The target is a scytalone dehydratase-like domain-containing protein from leotiomyceta.

Target sequence: MDLSAEDERKFCEITFKWALAWDSKSPEIFAAISAPLIVADYSAFPAVGTIKELSPQEFFEYAFTQDRLGDMRMQTQHLLGSSVFEVVNEHESKGTWQVRAFHVRTFSNGTQAVWDSSSLLDITYVKLNEEWKFGGLRPHSITSAFGQAGDVVGNFPS

Starting minibinder, the first baseline: GDEETRRILEEGLDDLRDMIKREFPGALSDEQLERMLEHVRREFREFVREHGDEHTLDELREKLLEIKADAFMYVFGF

Structure prediction before any mutation:
């Protein structure tokens, strides 16, 4: 079963809007592109390898706490590179994307911390009522390209 | 606390440390990594204190995995 060019264009649109939602910190953009349940799959990392099913709201809130991506002093760009798509079944397809995530945090004293990462990101697209939606993600092959993640995200809550 | 519960925690922390050092070299300083591990330790100990009697050891292992995944996503999430 082959994907049409129209299907692939829709997958690109959905994935661009995911990146836009993250970078603009917009739960509305994310909710609009998403299925009712999102599969967040961390199985590529055995020490943390769980699979979570979250609503789009739960997933956005998980990512956008005030001491993290929700802090307006932290700015990001999730740059999408090349991609490969494959059919899983009539109602599901997968895209594997190159992603580079640029992060900058500006502190109250005006100094900045940066972290660039590169990764492969598997995105699941699900077809609901003849419409493709964002259905989940599985990050893997993460490389810290520049900076330190710990400098940007700061302290853990306690 | 329970010796088995302590072993679950320490083994889980060792696994996380080893994975971060192996898969994400240079992403965290040693101090930052230890803060991440200490956060996981505190979250797990609080869960055990409040709910430990309600759970089997296997359920406690699953909870630790969830806490580790949350800490991982806090640092490296998309």
């Amino acid at each position: 079963m082959d994907l049409s060019a129209e299907d692939e264009r829709k997958f690109c649109e959905i994935t661009f809007k995911w990146a836009l939602a993250w970078d603009s910190k917009s739960p509305e953009i994310f909710a609009a592109i998403s299925a009712p349940l999102i599969v967040a799959d961390y199985s590529a990392f055995p020490a943390v390898g769980t699979i979570k099913e979250l609503s789009p709201q739960e997933f956005f809130e998980y990512a956008f706490t005030q001491d993290r991506l929700g802090d307006m002093r932290m700015q990001t760009q999730h740059l999408l590179g090349s991609s490969v798509f494959e059919v899983v079944n009539e109602h599901e397809s997968k895209g594997t994307w190159q992603v580079r995530a640029f992060h900058v945090r500006t502190f109250s004293n005006g100094t900045q911390a940066v972290w660039d990462s590169s990764s492969l990101l598997d995105i699941t697209y699900v077809k609901l009522n003849e419409e493709w939606k964002f259905g989940g993600l599985r990050p893997h092959s993460i490389t810290s390209a520049f900076g330190q993640a710990g400098d940007v995200v700061g302290n853990f809550p306690s | 606390g329970d010796e088995e519960t302590r072993r679950i925690l320490e083994e889980g922390l060792d696994d996380l440390r080893d994975m971060i050092k192996r898969e994400f070299p240079g992403a965290l300083s040693d101090e930052q990594l230890e803060r991440m591990l200490e956060h996981v330790r505190r979250e797990f100990r609080e869960f055990v204190r409040e709910h430990g009697d309600e759970h089997t050891l296997d359920e406690l292992r699953e909870k630790l995995l969830e806490i580790k995944a949350d800490a991982f996503m806090y640092v490296f999430g998309f």

All structures and binding outcomes here are computed predictions, and none comes from an experiment.

Round 1 is R35P/F78V. Under this variant, interaction with the target is predicted to be disfavoured, and the baseline stays. The binder's terminal Phe78 rests against target Pro139 and Ile142, with a backbone hydrogen bond to Trp22. Valine settles elsewhere, by target Leu69, His103 and Trp115. Losing the ring may be the cost, although proline could also disturb helix 2, where binder Arg35 only grazes the target.

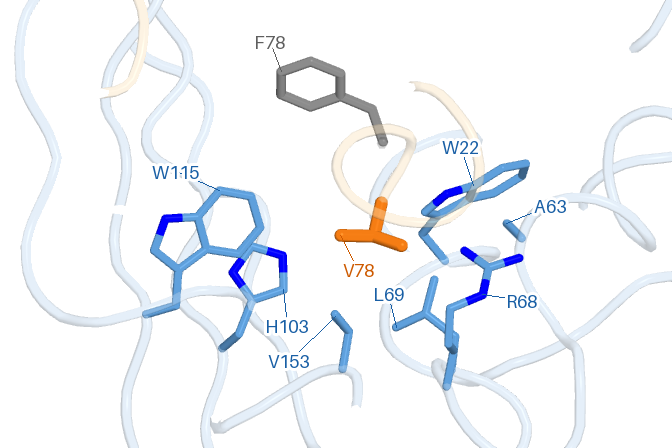
F78V, with the old side chain gray, the new one orange, and target residues including Trp22, Leu69, His103 and Trp115 in blue. Throughout, dashed lines are the polar contacts of just the one model drawn; the discussion ignores those that don't recur across predictions.

Round 2 compares M36I/R42E with the baseline. Predicted binding is about equivalent, and neither edit is kept. Isoleucine takes over the contact of binder Met36 with target Phe156, suggesting that either hydrophobic side chain serves. Binder position 42 only skims target Ser158 with either charge, which may explain why the reversal is tolerated.

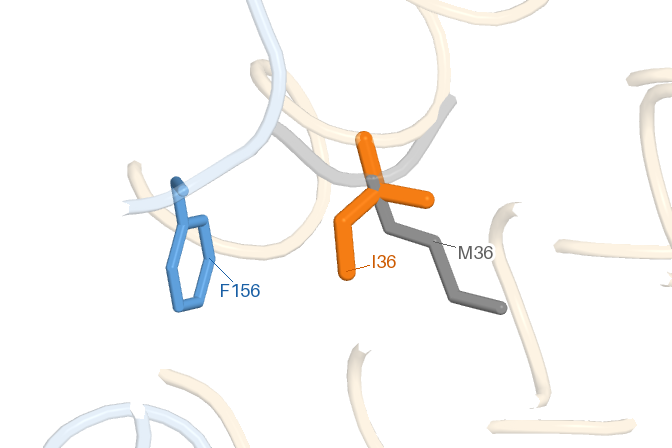
M36I beside target Phe156.

In round 3, with A71L/M73R, predicted binding suffers greatly, and the pair is dropped. Binder Ala71 sits against target Phe156, which the larger leucine hardly touches. Arginine keeps the contacts of binder Met73 with target Tyr42 and Tyr62, but binder Asp70 loses its salt bridge to target Lys52 and its hydrogen bond to Tyr62. Extra bulk at 71 or a charge among aromatic rings could be unsettling helix 3.

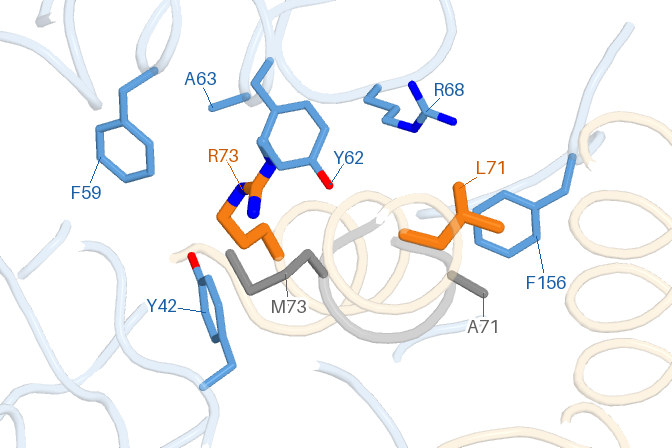
A71L/M73R with target Tyr42, Tyr62, Arg68 and Phe156.

Round 4 brings A27L/Y74Q. The modelled interaction is disfavoured, so the baseline holds. Binder Leu27 adds contact with target Trp115. Binder Tyr74, however, hydrogen-bonds to target Asp67, Arg68, Val153 and Asn155, and glutamine makes none of these bonds, merely lying against Arg68 and Phe156. Binder Phe78 also loses its backbone bond to target Trp22. Either edit could be responsible.

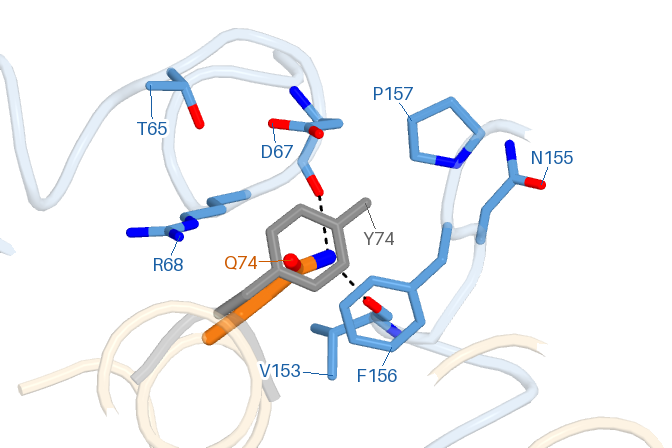
Y74Q among target Asp67, Arg68, Val153, Asn155 and Phe156.

Round 5 sets A71G/F76R against the baseline. Computed binding is far worse, and the edits are discarded. In the baseline, binder Ala71 meets target Phe156, and binder Phe76 lies against target Trp115 and Ala149. The variant cannot be placed reliably, so there are no new contacts to read. Glycine may loosen the helix, and arginine may suit that nonpolar patch poorly.

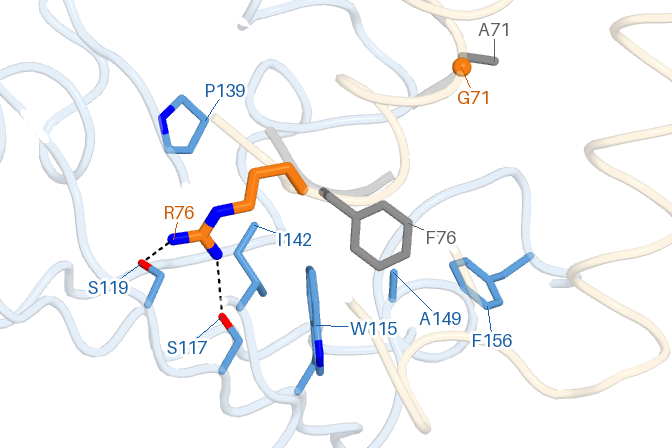
A71G/F76R with target Trp115, Ile142, Ala149 and Phe156.

In round 6, with L16V/M19L, predicted binding is essentially unaffected, and the baseline stands. Leucine covers target Phe45, Ala47 and Val48 just as binder Met19 does, while binder position 16 stays at the fringe of the same loop. This face of helix 1 appears to accept modest hydrophobic exchanges.

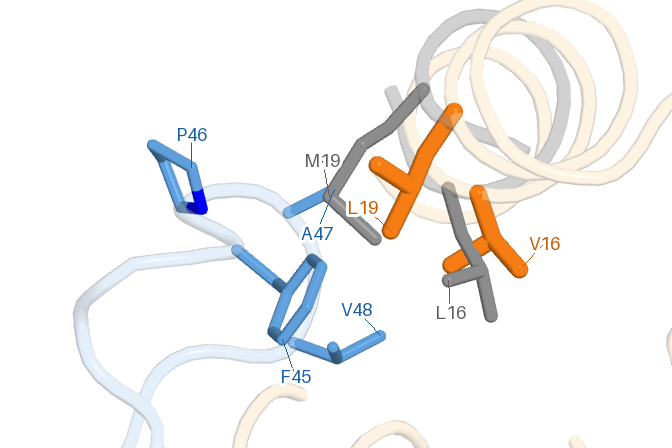
L16V/M19L beside target Phe45, Pro46, Ala47 and Val48.

Round 7 is L16S/A27T. Interaction is predicted to be strongly disfavoured, and nothing carries forward. No dependable bound arrangement emerges. Binder Leu16 only brushes the target in the baseline, so any harm from serine may lie in the binder's own fold. Binder Ala27 makes a backbone hydrogen bond to target Ala149, which a branched threonine might distort.

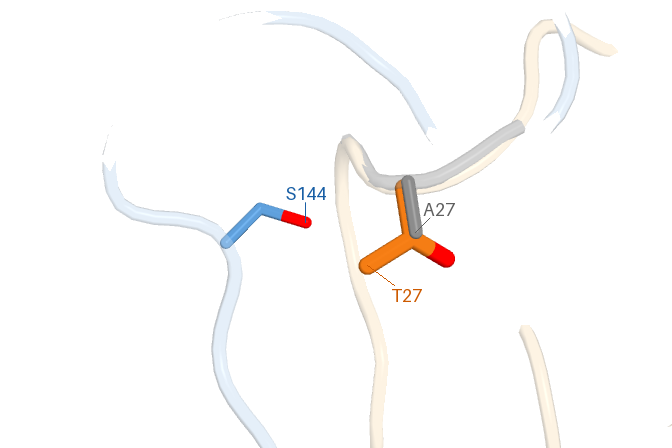
A27T near target Ser144.

Round 8 weighs E23M/T56D against the baseline. Predicted binding is better, and this variant becomes the baseline. Binder Glu23 scarcely reaches target Ile142, whereas methionine lies against target Phe45, and nearby binder Met19 gains contact with target Pro46. A flexible nonpolar chain plausibly suits this hydrophobic loop better than a carboxylate. Binder position 56 has no lasting target contact before or after, though an indirect contribution remains possible.

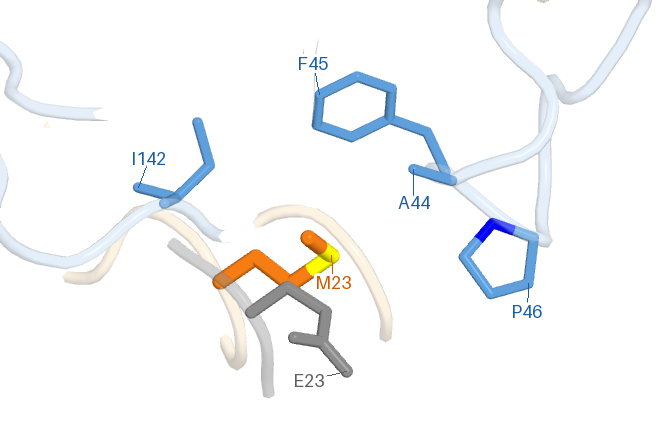
E23M with target Ala44, Phe45, Pro46 and Ile142.

In round 9, with F24M/Y74N, predicted binding improves, and both edits join the baseline. Binder Phe24 touches target Phe45, Trp115 and Ile142, while methionine keeps only Ile142. At binder position 74, asparagine trades tyrosine's contacts around target Asp67 and Phe156 for a hydrogen bond to Thr65. Meanwhile binder Phe76 gains target Ile142, and binder Phe78 gains target Leu121. The smaller side chains may let these rings settle more snugly, but neither edit can be credited alone.

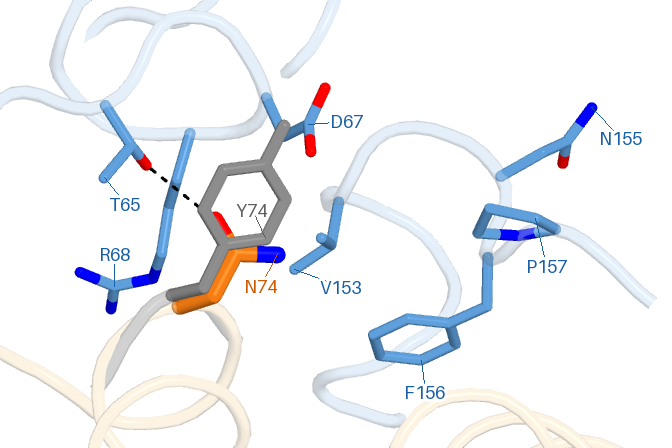
Y74N with target Thr65, Asp67, Asn155, Phe156 and Pro157.

Round 10 introduces K68M/F72T. The computed interaction is heavily disfavoured, and the pair is rejected. Methionine cannot replace the hydrogen bond from binder Lys68 to the backbone of target Ala47. Binder Phe72 spans target Phe45 and Val48, but the short threonine reaches only Val48. Both changes plausibly weaken the hold on the same target loop.

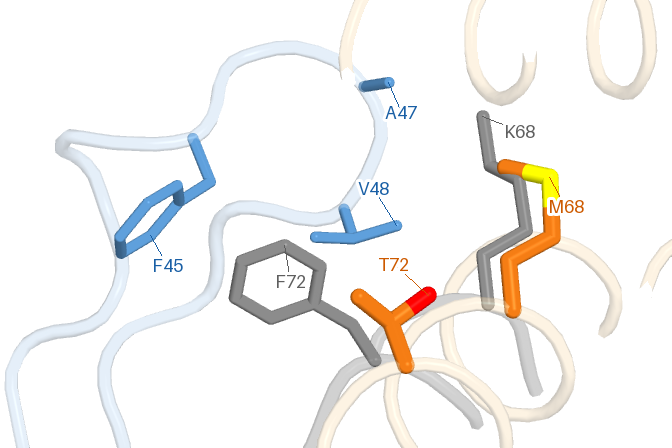
K68M/F72T beside target Phe45, Ala47 and Val48.

Round 11 compares L28Y/M73L with the baseline. Modelled binding is worse, so the edits are left behind. Binder Tyr28 keeps leucine's contact with target Ala149 and adds Gly150. Binder Leu73 retains target Tyr42 but leaves Tyr62 for Phe45 and Val48, and binder Asn74 loses its bond to target Thr65. Unbranched methionine may bridge the two tyrosines better, though the bulk at 28 could also matter.

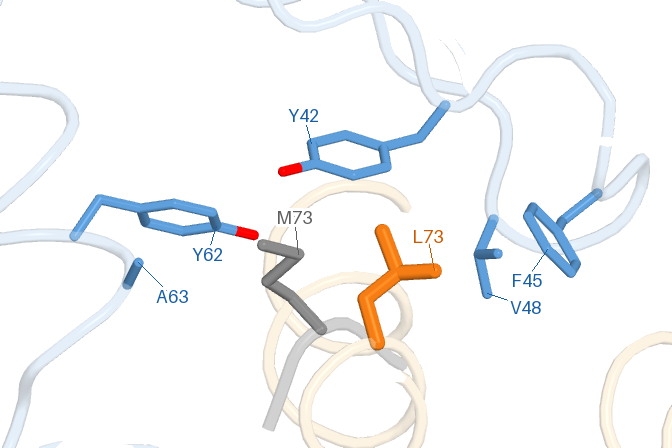
M73L among target Tyr42, Phe45, Val48 and Tyr62.

In round 12, with F72I/G77W, predicted binding suffers, and the baseline is unchanged. Binder Ile72 still touches target Phe45 and Val48. Tryptophan gives up the backbone hydrogen bond from binder Gly77 to target Arg68 and spreads over target Tyr62, Ala63, Arg68 and Leu69. Binder Met19 loses target Pro46 and Val48, so the added surface may come at the expense of fit elsewhere.

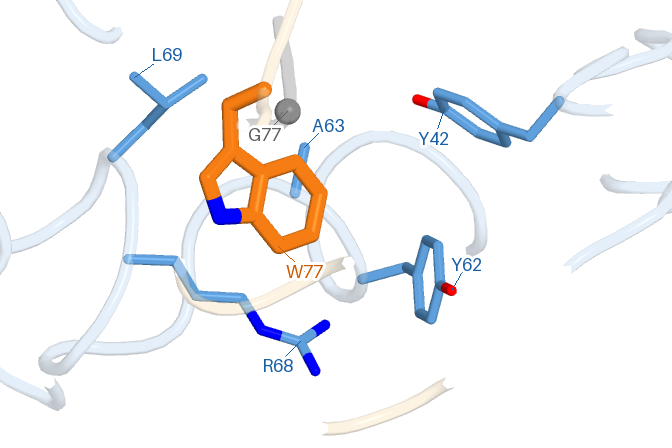
G77W with target Tyr62, Ala63, Arg68 and Leu69.

Round 13 is A27D/F72M. Interaction is expected to be strongly disfavoured, and neither edit stays. The variant's position on the target is uncertain, so only the old contacts offer clues. Aspartate brings a charge to where binder Ala27 bonds with the backbone of target Ala149, and methionine removes the ring facing target Phe45 and Val48. Either could be costly.

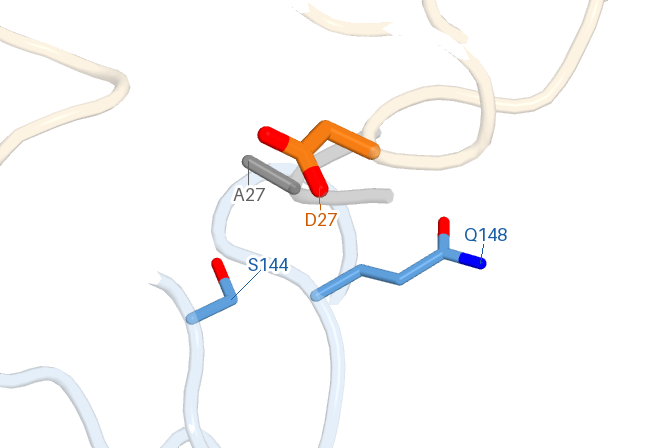
A27D near target Ser144 and Gln148.

Round 14 sets A27L/V75K against the baseline. Predicted binding is worse, and the pair is dropped. Binder Leu27 keeps the backbone bond to target Ala149 and again reaches Trp115. Binder Val75 nestles against target Val153 and Phe156, with its backbone bonded to Arg68, whereas lysine makes only glancing contacts. Losing this hydrophobic fit is a likely cost, although A27L also appears in the unfavourable round 4.

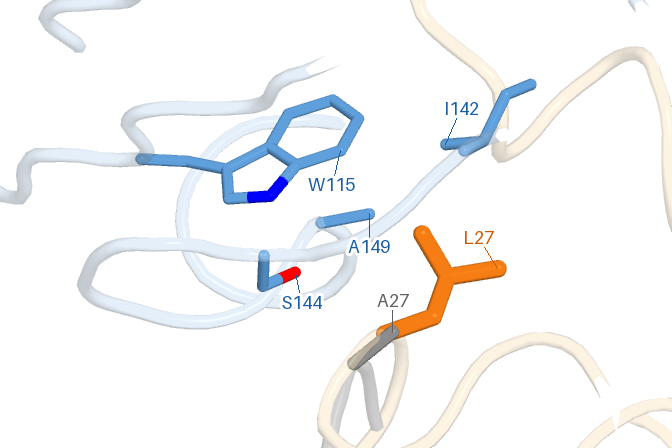
A27L with target Trp115, Ile142, Ser144 and Ala149.

In round 15, with D70P/F78T, computed binding suffers severely, and the baseline remains. Proline removes the hydrogen bond from binder Asp70 to target Tyr62 and may kink helix 3. In this baseline, binder Phe78 occupies a pocket of target Trp18, Ser119, Leu121, Pro139 and Ile142. Threonine moves to target Leu69 and His103, much as valine does in round 1, suggesting that small branched residues cannot hold the tail in that pocket.

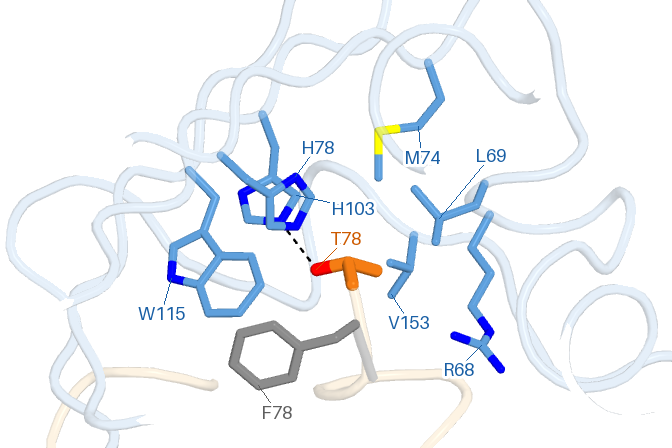
F78T with target Leu69, His78, His103 and Trp115.

Round 16 brings R42V/F72Q. The modelled interaction is sharply disfavoured, and the edits are discarded. No trustworthy complex is available to inspect. Binder Arg42 is peripheral and tolerates glutamate in round 2, so suspicion falls on the polar glutamine replacing a ring beside target Phe45 and Val48. Valine, a poor helix former, may contribute too.

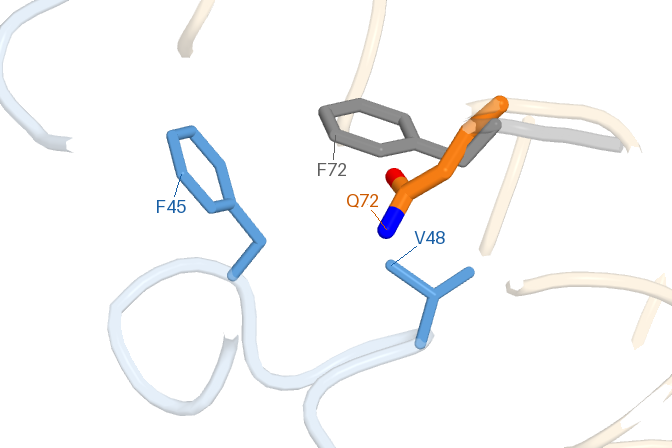
F72Q beside target Phe45 and Val48.

Round 17 weighs Q32I/N74L against the baseline. Predicted binding is far worse, and neither edit is kept. Isoleucine preserves the contact of binder Gln32 with target Gly150 but loses its hydrogen bond to Asp151. Leucine forfeits the bond from binder Asn74 to target Thr65 and lies against target Asp67, Arg68 and Phe156. Nonpolar contact seems a poor substitute for hydrogen bonding beside these charged residues.

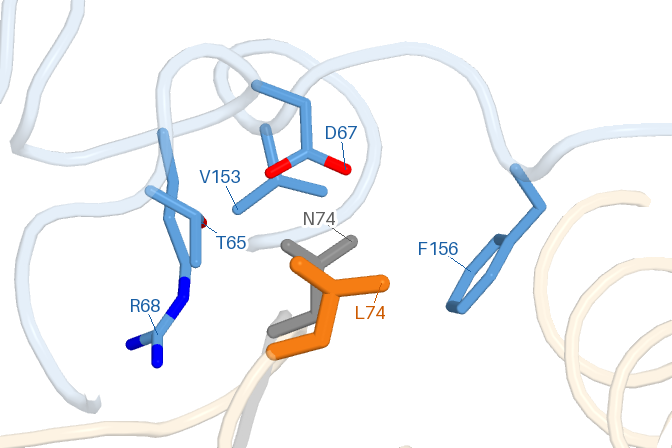
N74L among target Thr65, Asp67, Arg68 and Phe156.

In round 18, with L16Y/F72Y, predicted binding suffers greatly, and the baseline holds. Binder Leu16 touches target Ala47 in the baseline, near where binder Phe72 meets target Phe45 and Val48. The variant has no reliable placement, so contacts cannot settle the cause. Tyrosine might crowd position 16 or bury an unpaired hydroxyl at 72.

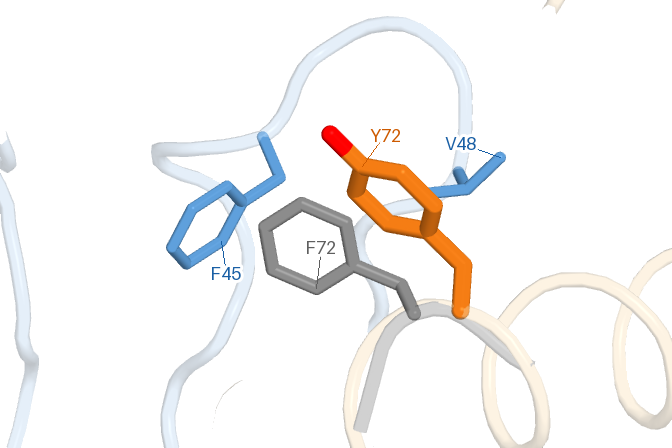
F72Y with target Phe45 and Val48.

Round 19 is L65I/D70A. Interaction is predicted to be disfavoured, and the pair is set aside. Binder Leu65 rests on target Val48 and Thr50, which isoleucine only grazes, and alanine loses the hydrogen bond from binder Asp70 to target Tyr62. Both the altered branching and the missing carboxylate may loosen helix 3 against the target.

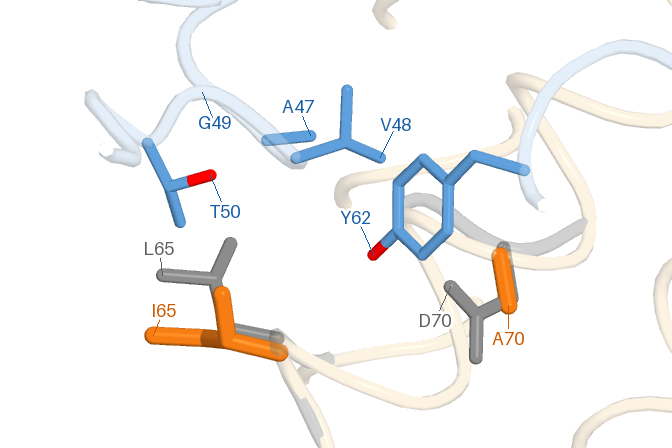
L65I/D70A with target Val48, Thr50 and Tyr62.

The best design overall is the baseline from round 9. It carries E23M/F24M/T56D/Y74N, has a confidently modelled interface, and is predicted to bind far better than the start.

Final sequence: GDEETRRILEEGLDDLRDMIKRMMPGALSDEQLERMLEHVRREFREFVREHGDEHDLDELREKLLEIKADAFMNVFGF

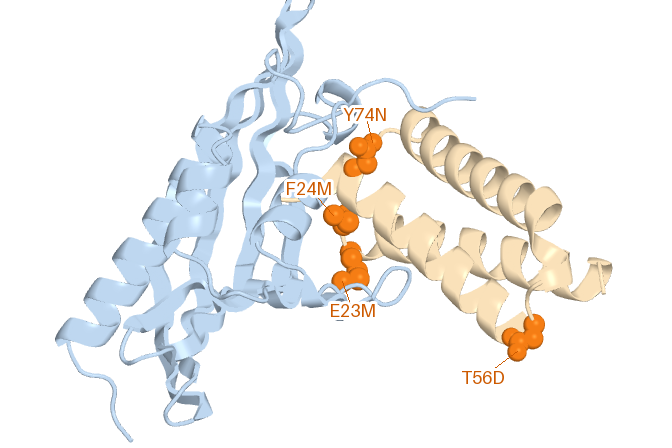
The final complex, with the target pale blue, the binder pale orange and the E23M/F24M/T56D/Y74N side chains as orange spheres.

The predictions favour a binder that covers the target's Phe45 to Val48 loop with hydrophobic side chains, although paired edits make each single-position preference an inference. On the binder, this means methionine or leucine at 19, methionine at 23, Leu65 and Phe72. Every variant that replaces Phe72 fares worse, even with tyrosine. Binder Met73 bridges target Tyr42 and Tyr62, binder Val75 meets target Val153 and Phe156, and the binder's Phe76 and Phe78 supply rings for target Trp115 and the pocket around Leu121 and Pro139.

Around these contacts, the predictions favour hydrogen-bonding side chains: binder Gln32, Lys68, Asp70 and Asn74, paired respectively with target Asp151, the Ala47 backbone, Tyr62 and Thr65. Binder Met24 and Asn74 together outperform the original aromatics, and positions 27, 71 and 77 appear best left small. The changes to avoid are charges at binder positions 73, 75 and 76, proline within the helices, a small residue at 78, and added bulk that gains surface while displacing existing contacts.